Engineer: Which surface of the target does this binder cover? The target is bacteriocin-protection protein, possibly only one domain of it, and the binder is a nanobody. Both are numbered sequentially along the chain shown, not by an antibody scheme.

Target: MEIGKTIWFKSRKDFRKWLQKNNNRKEYLWLGFYKRHIKKTGILYPEAVEEALCFGWIDGILKRIDDQKHVIRFSPRRPKSVWSPHNINRVKKLIKQKKMRKASRQIIPQPILKKLEK

Starting binder: QVQLVETGGGLVQAGGSLRLSCAASGRDSDFMLSAWFRQAPGTEREFVALITLDEGTSYADSVKGRFVISRDNDKNMAYLQMNSLKSEDTAIYYCGAATRTFNGDSTPEDRFQYWGQGTQVTVSS

In silico complex, binder last:
Amino acid sequence: MEIGKTIWFKSRKDFRKWLQKNNNRKEYLWLGFYKRHIKKTGILYPEAVEEALCFGWIDGILKRIDDQKHVIRFSPRRPKSVWSPHNINRVKKLIKQKKMRKASRQIIPQPILKKLEK
Amino acid sequence: QVQLVETGGGLVQAGGSLRLSCAASGRDSDFMLSAWFRQAPGTEREFVALITLDEGTSYADSVKGRFVISRDNDKNMAYLQMNSLKSEDTAIYYCGAATRTFNGDSTPEDRFQYWGQGTQVTVSS
Repeated sequence: MEIGKTIWFKSRKDFRKWLQKNNNRKEYLWLGFYKRHIKKTGILYPEAVEEALCFGWIDGILKRIDDQKHVIRFSPRRPKSVWSPHNINRVKKLIKQKKMRKASRQIIPQPILKKLEK
Repeated sequence: QVQLVETGGGLVQAGGSLRLSCAASGRDSDFMLSAWFRQAPGTEREFVALITLDEGTSYADSVKGRFVISRDNDKNMAYLQMNSLKSEDTAIYYCGAATRTFNGDSTPEDRFQYWGQGTQVTVSS
């Protein structure tokens, strides 16, 4: 899979704004990240995953650019995608913080909804 | 081309500890997933532990509380700290890696694109 146009967000707020406008109009986005040993400002990978989950999006493929940078493809979660325990815990937190959109909660499979009750 | 090399295996008495390392080299050595699997003679390869890019972890029930997976993304290293070892932990341990997350209902083993050659861990009673 070829890398598409990459966006390097300065903050999680900027990525959330992009998702608000684009989450149901675009099929994917490549996000640029600096590796941890490169001390540059910008969105952090955990922040991006949390914002994506709020809109029913998920990270997928990582591609290395060079020793300093890589890009990760984000796209809408497919109905049969596997839910990791880590992402279940993230969604619990985001629901408690009232950051999850109603539409994103409605697509959560019933077995996962049951796990979120705890 | 990606190469994974396991080190740190060996012979250890029950109750002891070992630390396995997995070094990744090559052009595509940045991974979304790193994992450890093991295989004893006459058995299928079984899942041991998995760690994601942001350090989320998952463990097989048989090793929970005794094994700890970690990674150092700047050094392209994954580690398995094995404590309170039992004779049933005797196996060849393999590291696996993938540049993608889970996407569907396939088994974790099917999701790994790269595998090391394995390192033997032998726990004597």

Analyst: It covers a strongly basic face made of strands, helix ends and loops. The target's Lys35, Arg64, Arg77, Arg78 and Arg90 supply positive charge around a less polar patch of Tyr45, Ile61 and Leu62. On the binder, Asp30 in CDR1 forms a salt bridge with Lys35, and Asp54 in CDR2 forms one with Arg90. Met32 and Leu53 pack on the apolar patch, while CDR3 runs along the strand from Asp59 to Leu62. Every structure here is a computed model, and whatever we say about binding is a prediction too, not a measurement.

Engineer: Start in CDR3, with arginine 111 to proline. Arg111 has no steady contact with the target. Could the change weaken the interaction?

Analyst: Unlikely; it is predicted to stay about the same, so the starting design remains the reference. Pro111 makes no steady contact either, which probably explains the indifference.

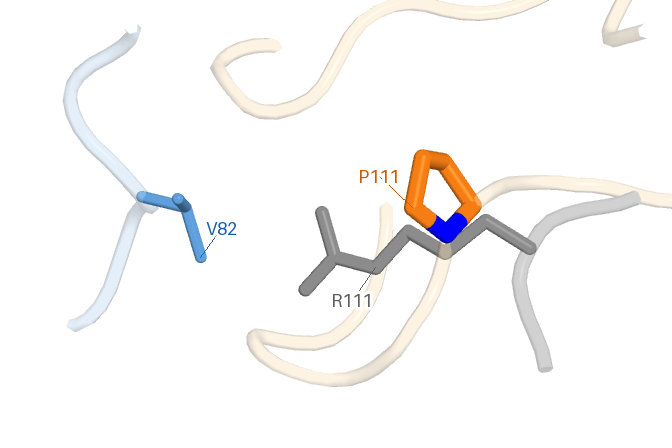
Close-up of arginine 111 to proline, with the old side chain in gray, the new one in orange and the target's Val82 in blue. The close-ups each come from a single predicted structure, whose polar contacts are dashed; the discussion ignores those that don't recur across predictions.

Engineer: Now three CDR3 changes together: threonine 99 to alanine, arginine 100 to leucine and asparagine 103 to arginine. Thr99 pairs backbone to backbone with the target's Leu62, Arg100 packs on Ile61, and Asn103 just grazes Arg78. Any binding benefit?

Analyst: None; the prediction is worse, and the reference stands. Ala99 keeps the backbone bond and Leu100 still packs on Ile61. Arg103 makes only slight contact with Val82, and the binder's Thr101 loses its side-chain hydrogen bond to the backbone of Asp59. Another positive charge on a basic surface may not help, but the three effects can't be separated.

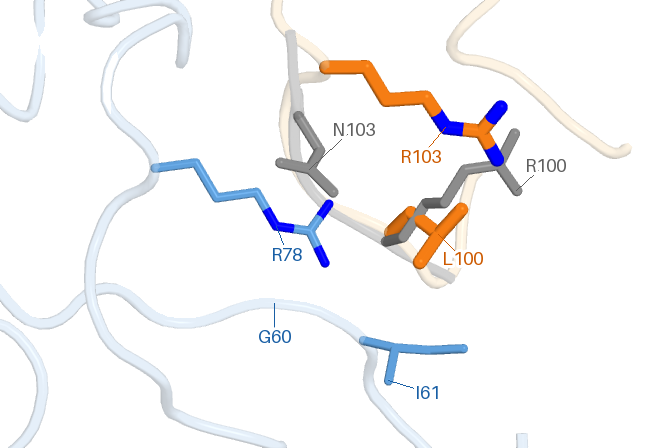
Close-up of asparagine 103 to arginine and arginine 100 to leucine, with the target's Gly60, Ile61 and Arg78.

Engineer: Another trio: aspartate 30 to threonine, threonine 99 to valine and glycine 104 to asparagine. Asp30 bridges to Lys35 and packs on Arg64, Thr99 has its backbone bond to Leu62, and Gly104 lightly touches Lys80, Ser81 and Val82. Would this variant bind weaker than the reference, or stronger?

Analyst: Much weaker, most likely, so it is dropped. The model doesn't place this variant on the target with any certainty, so its new contacts can't be read. Losing the negative charge at 30 may contribute, though nothing here isolates it.

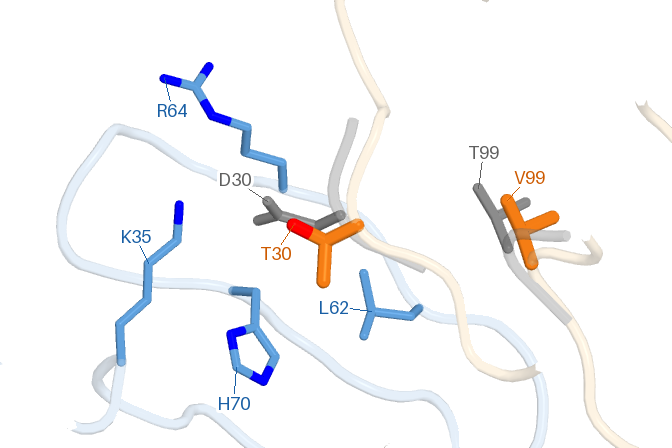
Close-up of aspartate 30 to threonine and threonine 99 to valine, with the target's Lys35, Leu62, Arg64 and His70.

Engineer: Back to CDR1, with leucine 33 to tyrosine on its own. Leu33 has no steady target contact. Could the change weaken the interaction?

Analyst: Unlikely; it should strengthen it, and the variant becomes the reference. Tyr33 has no steady contact of its own. Elsewhere, the binder's Asp74 now packs on Arg36 and Thr101 on Asp59. Those are small shifts, and the contacts don't really explain the gain.

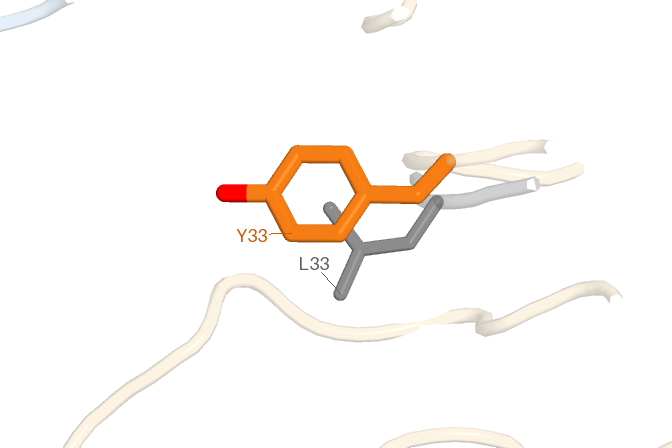
Close-up of leucine 33 to tyrosine, with no target residue close enough to be drawn.

Engineer: With Tyr33 in place, take asparagine 103 to aspartate, in CDR3. Asn103 only brushes Ile58 and Val82. Any binding benefit from that?

Analyst: Yes, a predicted benefit, and aspartate 103 is carried forward. It forms a salt bridge with the target's Arg77, hydrogen-bonds to Ser84 and Asn87, and packs against Trp83 as well. The likely reason is charge: a negative side chain suits this basic corner.

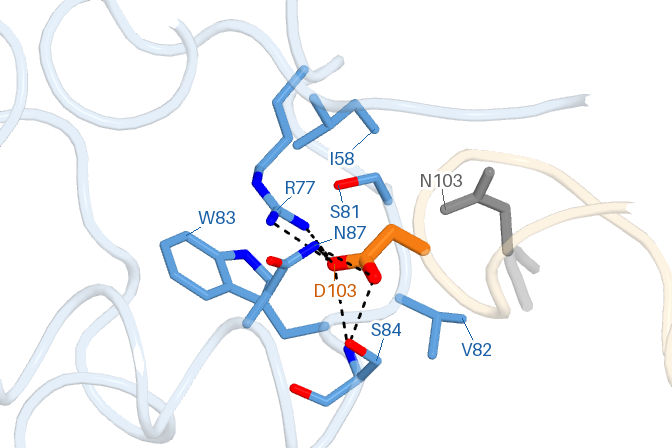
Close-up of asparagine 103 to aspartate, with target residues including Arg77, Trp83, Ser84 and Asn87.

Engineer: Next, threonine 99 to glutamine. Thr99 meets Leu62 through a backbone-to-backbone hydrogen bond. Would the variant bind weaker than the reference, or stronger?

Analyst: Probably neither; the two are predicted to be roughly equal, and the reference is unchanged. Gln99 keeps the same bond. Since the backbone makes it, the side chain probably matters little in this swap.

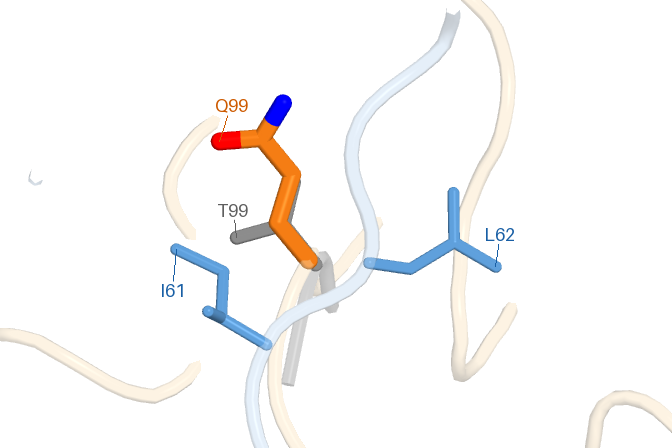
Close-up of threonine 99 to glutamine, with the target's Ile61 and Leu62.

Engineer: In CDR2, leucine 53 to phenylalanine. Leu53 packs on Tyr45 and Leu62. Could a larger apolar side chain weaken the interaction?

Analyst: Yes, it likely weakens it badly, so leucine stays. Phe53 still packs on Tyr45 and Leu62 and adds His70, but the neighboring Thr52 loses its packing on His86. The ring may simply be too bulky for this spot.

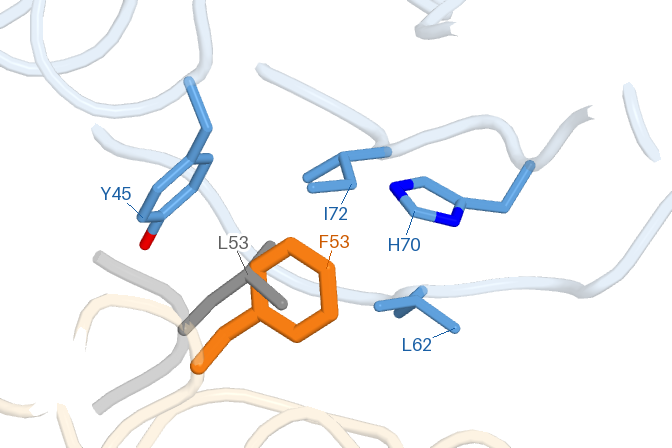
Close-up of leucine 53 to phenylalanine, with the target's Tyr45, Leu62, His70 and Ile72.

Engineer: Arginine 100 to valine, alone this time. Arg100 packs on Ile61. Any binding benefit?

Analyst: None. It's a predicted liability, and arginine is kept. Val100 still packs on Ile61, but Leu53 loses Leu62, and Asp103 no longer packs on Arg77 or Asn87. The shorter side chain may support the surrounding interface less well.

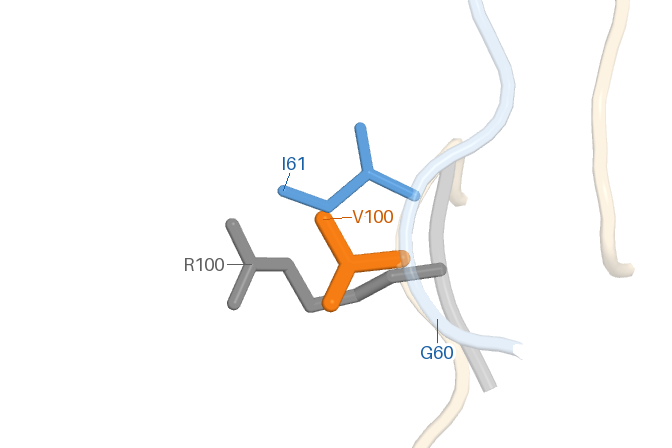
Close-up of arginine 100 to valine, with the target's Gly60 and Ile61.

Engineer: Aspartate 30 to threonine, also alone. In the reference, Asp30 has its salt bridge with Lys35 and packs on Arg64. Weaker or stronger?

Analyst: Weaker, most likely, and aspartate 30 remains. Thr30 packs on Leu62 instead, while Leu53 loses its own contact there. Threonine has no charge to offer Lys35, which is the probable cost.

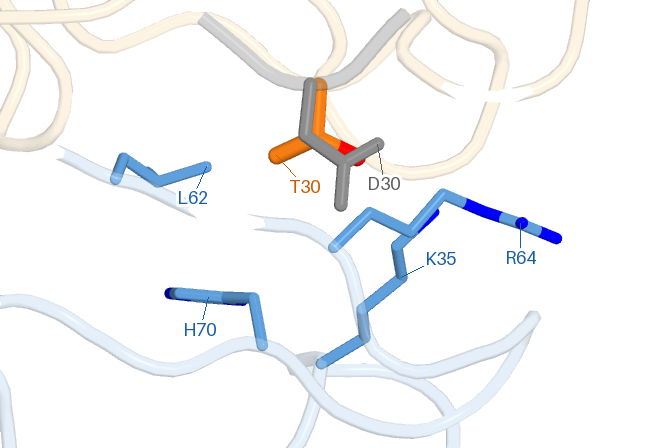
Close-up of aspartate 30 to threonine, with the target's Lys35, Leu62, Arg64 and His70.

Engineer: Consider aspartate 30 to asparagine with threonine 57 to asparagine and aspartate 105 to threonine. Asp30 contacts Lys35 and Arg64 as before, Thr57 in CDR2 skims His86, and Asp105 in CDR3 has a salt bridge with Arg78. Could the set weaken the interaction?

Analyst: Yes, the prediction is much weaker, and none of the three is kept. Asn30 still packs on Arg64 but loses the bridge to Lys35. Asn57 has no steady contact, and Thr105 only grazes Val82. Two negative charges facing basic residues are gone, a plausible cause, though the shares remain unknown.

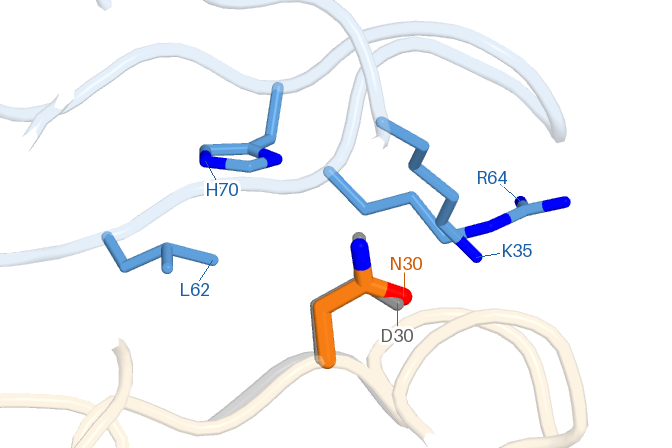
Close-up of aspartate 30 to asparagine, with the target's Lys35, Leu62, Arg64 and His70.

Engineer: Tyrosine 33 to glycine, threonine 101 to asparagine and glutamine 113 to arginine, together. Tyr33 lightly touches Ser84. Thr101 packs on Asp59, hydrogen-bonds to its backbone, and pairs backbone to backbone with Gly60. Gln113 touches nothing steadily. Any binding benefit?

Analyst: None; it's predicted to be far worse, so the reference holds. Yet Asn101 keeps those contacts, adding a hydrogen bond to the Asp59 side chain and packing on Gly60. Asp54 also gains a hydrogen bond to His86. Gly33 and Arg113 make no steady contact. The contacts don't account for the loss, and the changes can't be told apart.

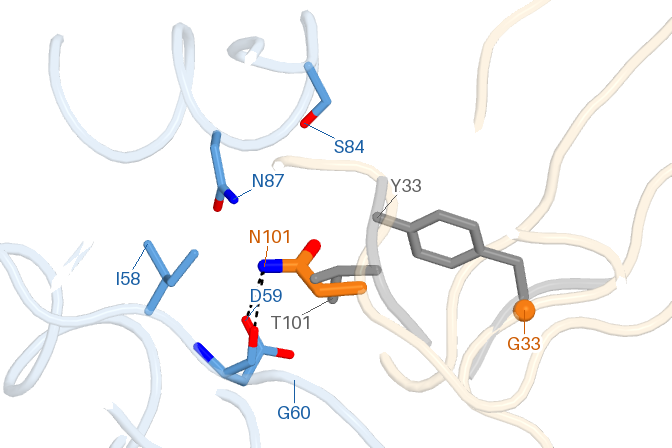
Close-up of threonine 101 to asparagine and tyrosine 33 to glycine, with target residues including Asp59, Gly60 and Ser84.

Engineer: Serine 29 to aspartate, aspartate 54 to serine and phenylalanine 102 to tryptophan. Ser29 barely reaches Arg64, Asp54 packs on Tyr45 and bridges to Arg90, and Phe102 lightly touches Val82. Weaker than the reference, or stronger?

Analyst: Much weaker, most likely; all three are set aside. Ser54 packs on Tyr45 and Pro46 and hydrogen-bonds to Arg90, but it can't form a salt bridge. Asp29 and Trp102 have no steady contacts. Asp30 moves off Arg64 toward Lys35 and His70, Tyr33 gains a bond to His86, Leu53 loses Leu62, and Asp74 loses its hydrogen bond to His37. The missing charge at 54 is one candidate among three.

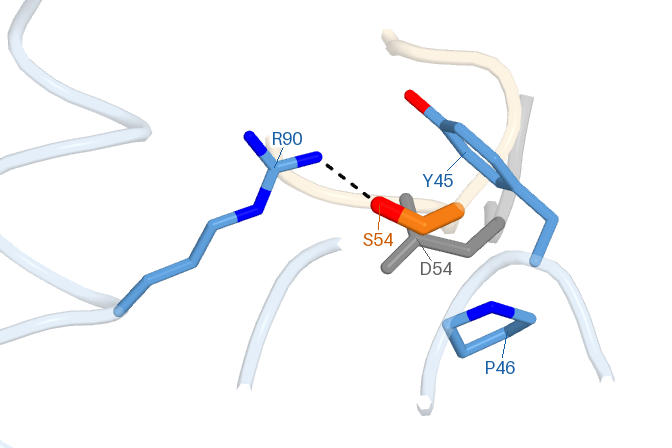
Close-up of aspartate 54 to serine, with the target's Tyr45, Pro46 and Arg90.

Engineer: Glycine 56 to tyrosine, with threonine 99 to glutamine and threonine 101 to serine. Gly56 in CDR2 barely meets His86; Thr99 and Thr101 have the contacts already described. Could this weaken the interaction?

Analyst: Unlikely; it should strengthen it, and all three changes enter the reference. Tyr56 packs on His86, although Thr52 loses its packing there. Gln99 and Ser101 preserve the earlier contacts. An aromatic ring beside His86 is a reasonable explanation, and glutamine 99 alone looked neutral, but tyrosine 56 and serine 101 were never separated.

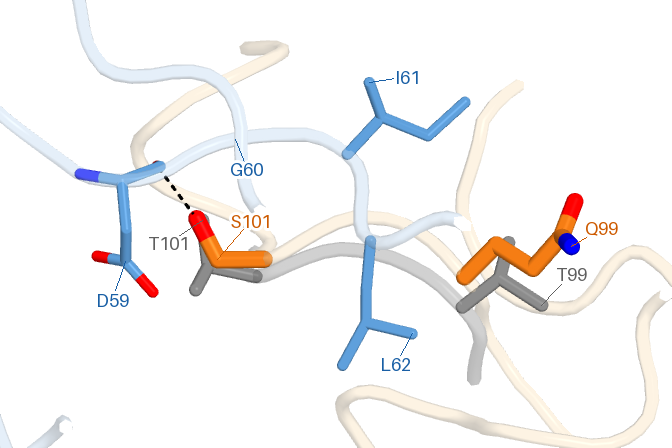
Close-up of threonine 101 to serine and threonine 99 to glutamine, with the target's Asp59, Gly60, Ile61 and Leu62.

Engineer: On that background, arginine 100 to threonine. Arg100 is still packed on Ile61. Any binding benefit?

Analyst: None; the prediction is worse, and arginine stays. Thr100 packs on both Gly60 and Ile61, so the listed contacts don't show what is lost. Like valine, it is shorter than arginine and uncharged.

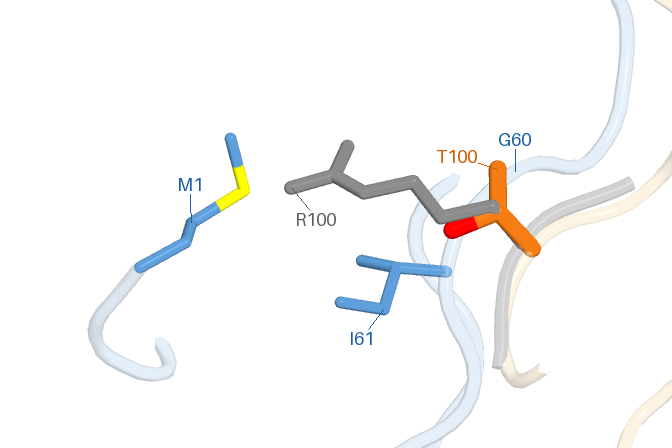
Close-up of arginine 100 to threonine, with the target's Met1, Gly60 and Ile61.

Engineer: Leucine 53 to aspartate. Leu53 packs on Tyr45 and Leu62. Would that variant bind weaker, or stronger?

Analyst: Far weaker, most likely, and leucine is retained. The model can't settle on a placement, so no new contacts can be trusted. A charged side chain probably suits this apolar patch poorly.

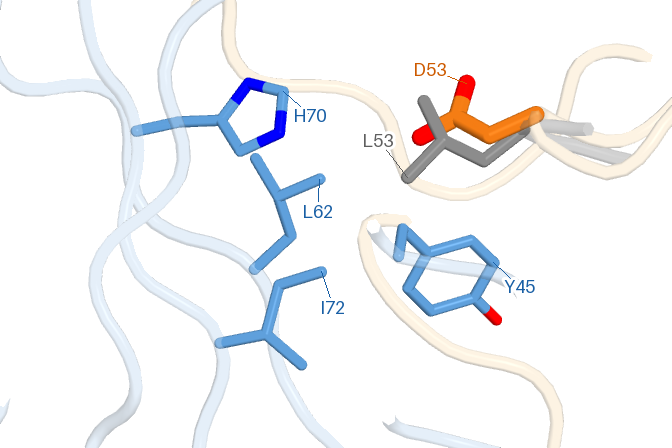
Close-up of leucine 53 to aspartate, laid onto the earlier design's pose, with the target's Tyr45, Leu62, His70 and Ile72.

Engineer: And phenylalanine 102 to valine, where Phe102 lightly touches Val82. Could it weaken the interaction?

Analyst: Yes, it likely does, and phenylalanine is kept. Val102 only skims Ser84. Leu53 gains packing on His70, but Ser101 loses its side-chain hydrogen bond to the backbone of Asp59. The smaller, non-aromatic side chain may hold this part of CDR3 less well.

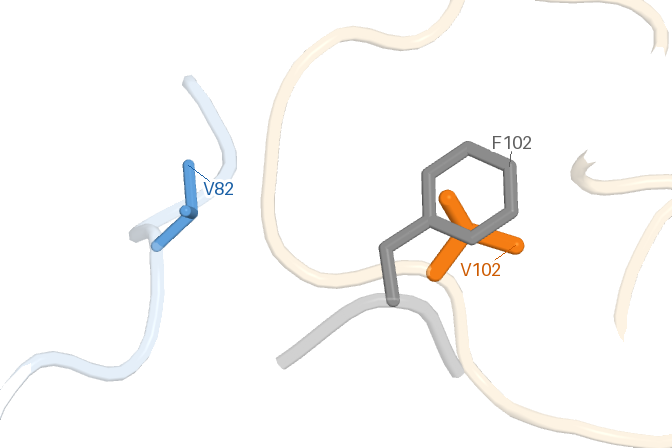
Close-up of phenylalanine 102 to valine, with the target's Val82.

Engineer: So which design comes out best overall?

Analyst: The reference carrying tyrosine 33, tyrosine 56, glutamine 99, serine 101 and aspartate 103. It is predicted to bind far better than the starting design, with a confidently modelled interface.

Best design: QVQLVETGGGLVQAGGSLRLSCAASGRDSDFMYSAWFRQAPGTEREFVALITLDEYTSYADSVKGRFVISRDNDKNMAYLQMNSLKSEDTAIYYCGAAQRSFDGDSTPEDRFQYWGQGTQVTVSS

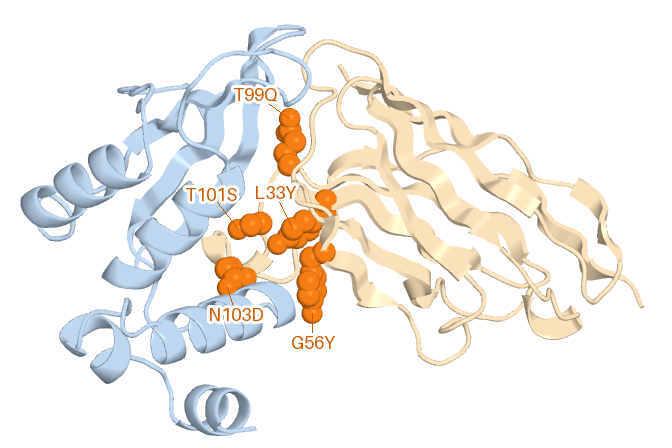
The whole final complex, with the target in pale blue, the binder in pale orange and the side chains that differ from the start as orange spheres.

Engineer: What does this target want from a binder, then?

Analyst: The predictions favor negative charge facing its basic residues. Aspartate 103, near Arg77, has the clearest support, and aspartate 30, near Lys35, does worse as threonine. Aspartates 54 and 105 look worth keeping, but they were replaced only alongside other changes.

Position 53 favors leucine against Tyr45 and Leu62; both a bulkier ring and a charge are predicted to do great harm. Arginine 100 is best left alone: valine and threonine each look worse, as does leucine within a trio, even though all three still reach Ile61. Phenylalanine is favored over valine at 102.

Tyrosine 33 helps for reasons the contacts don't reveal, and tyrosine 56 probably helps through His86. Position 99 accepts glutamine while its backbone bond holds. At 101, threonine and serine both make the key contacts with Asp59 and Gly60. Avoid giving up the aspartates, crowding position 53, or judging a change by its contacts alone.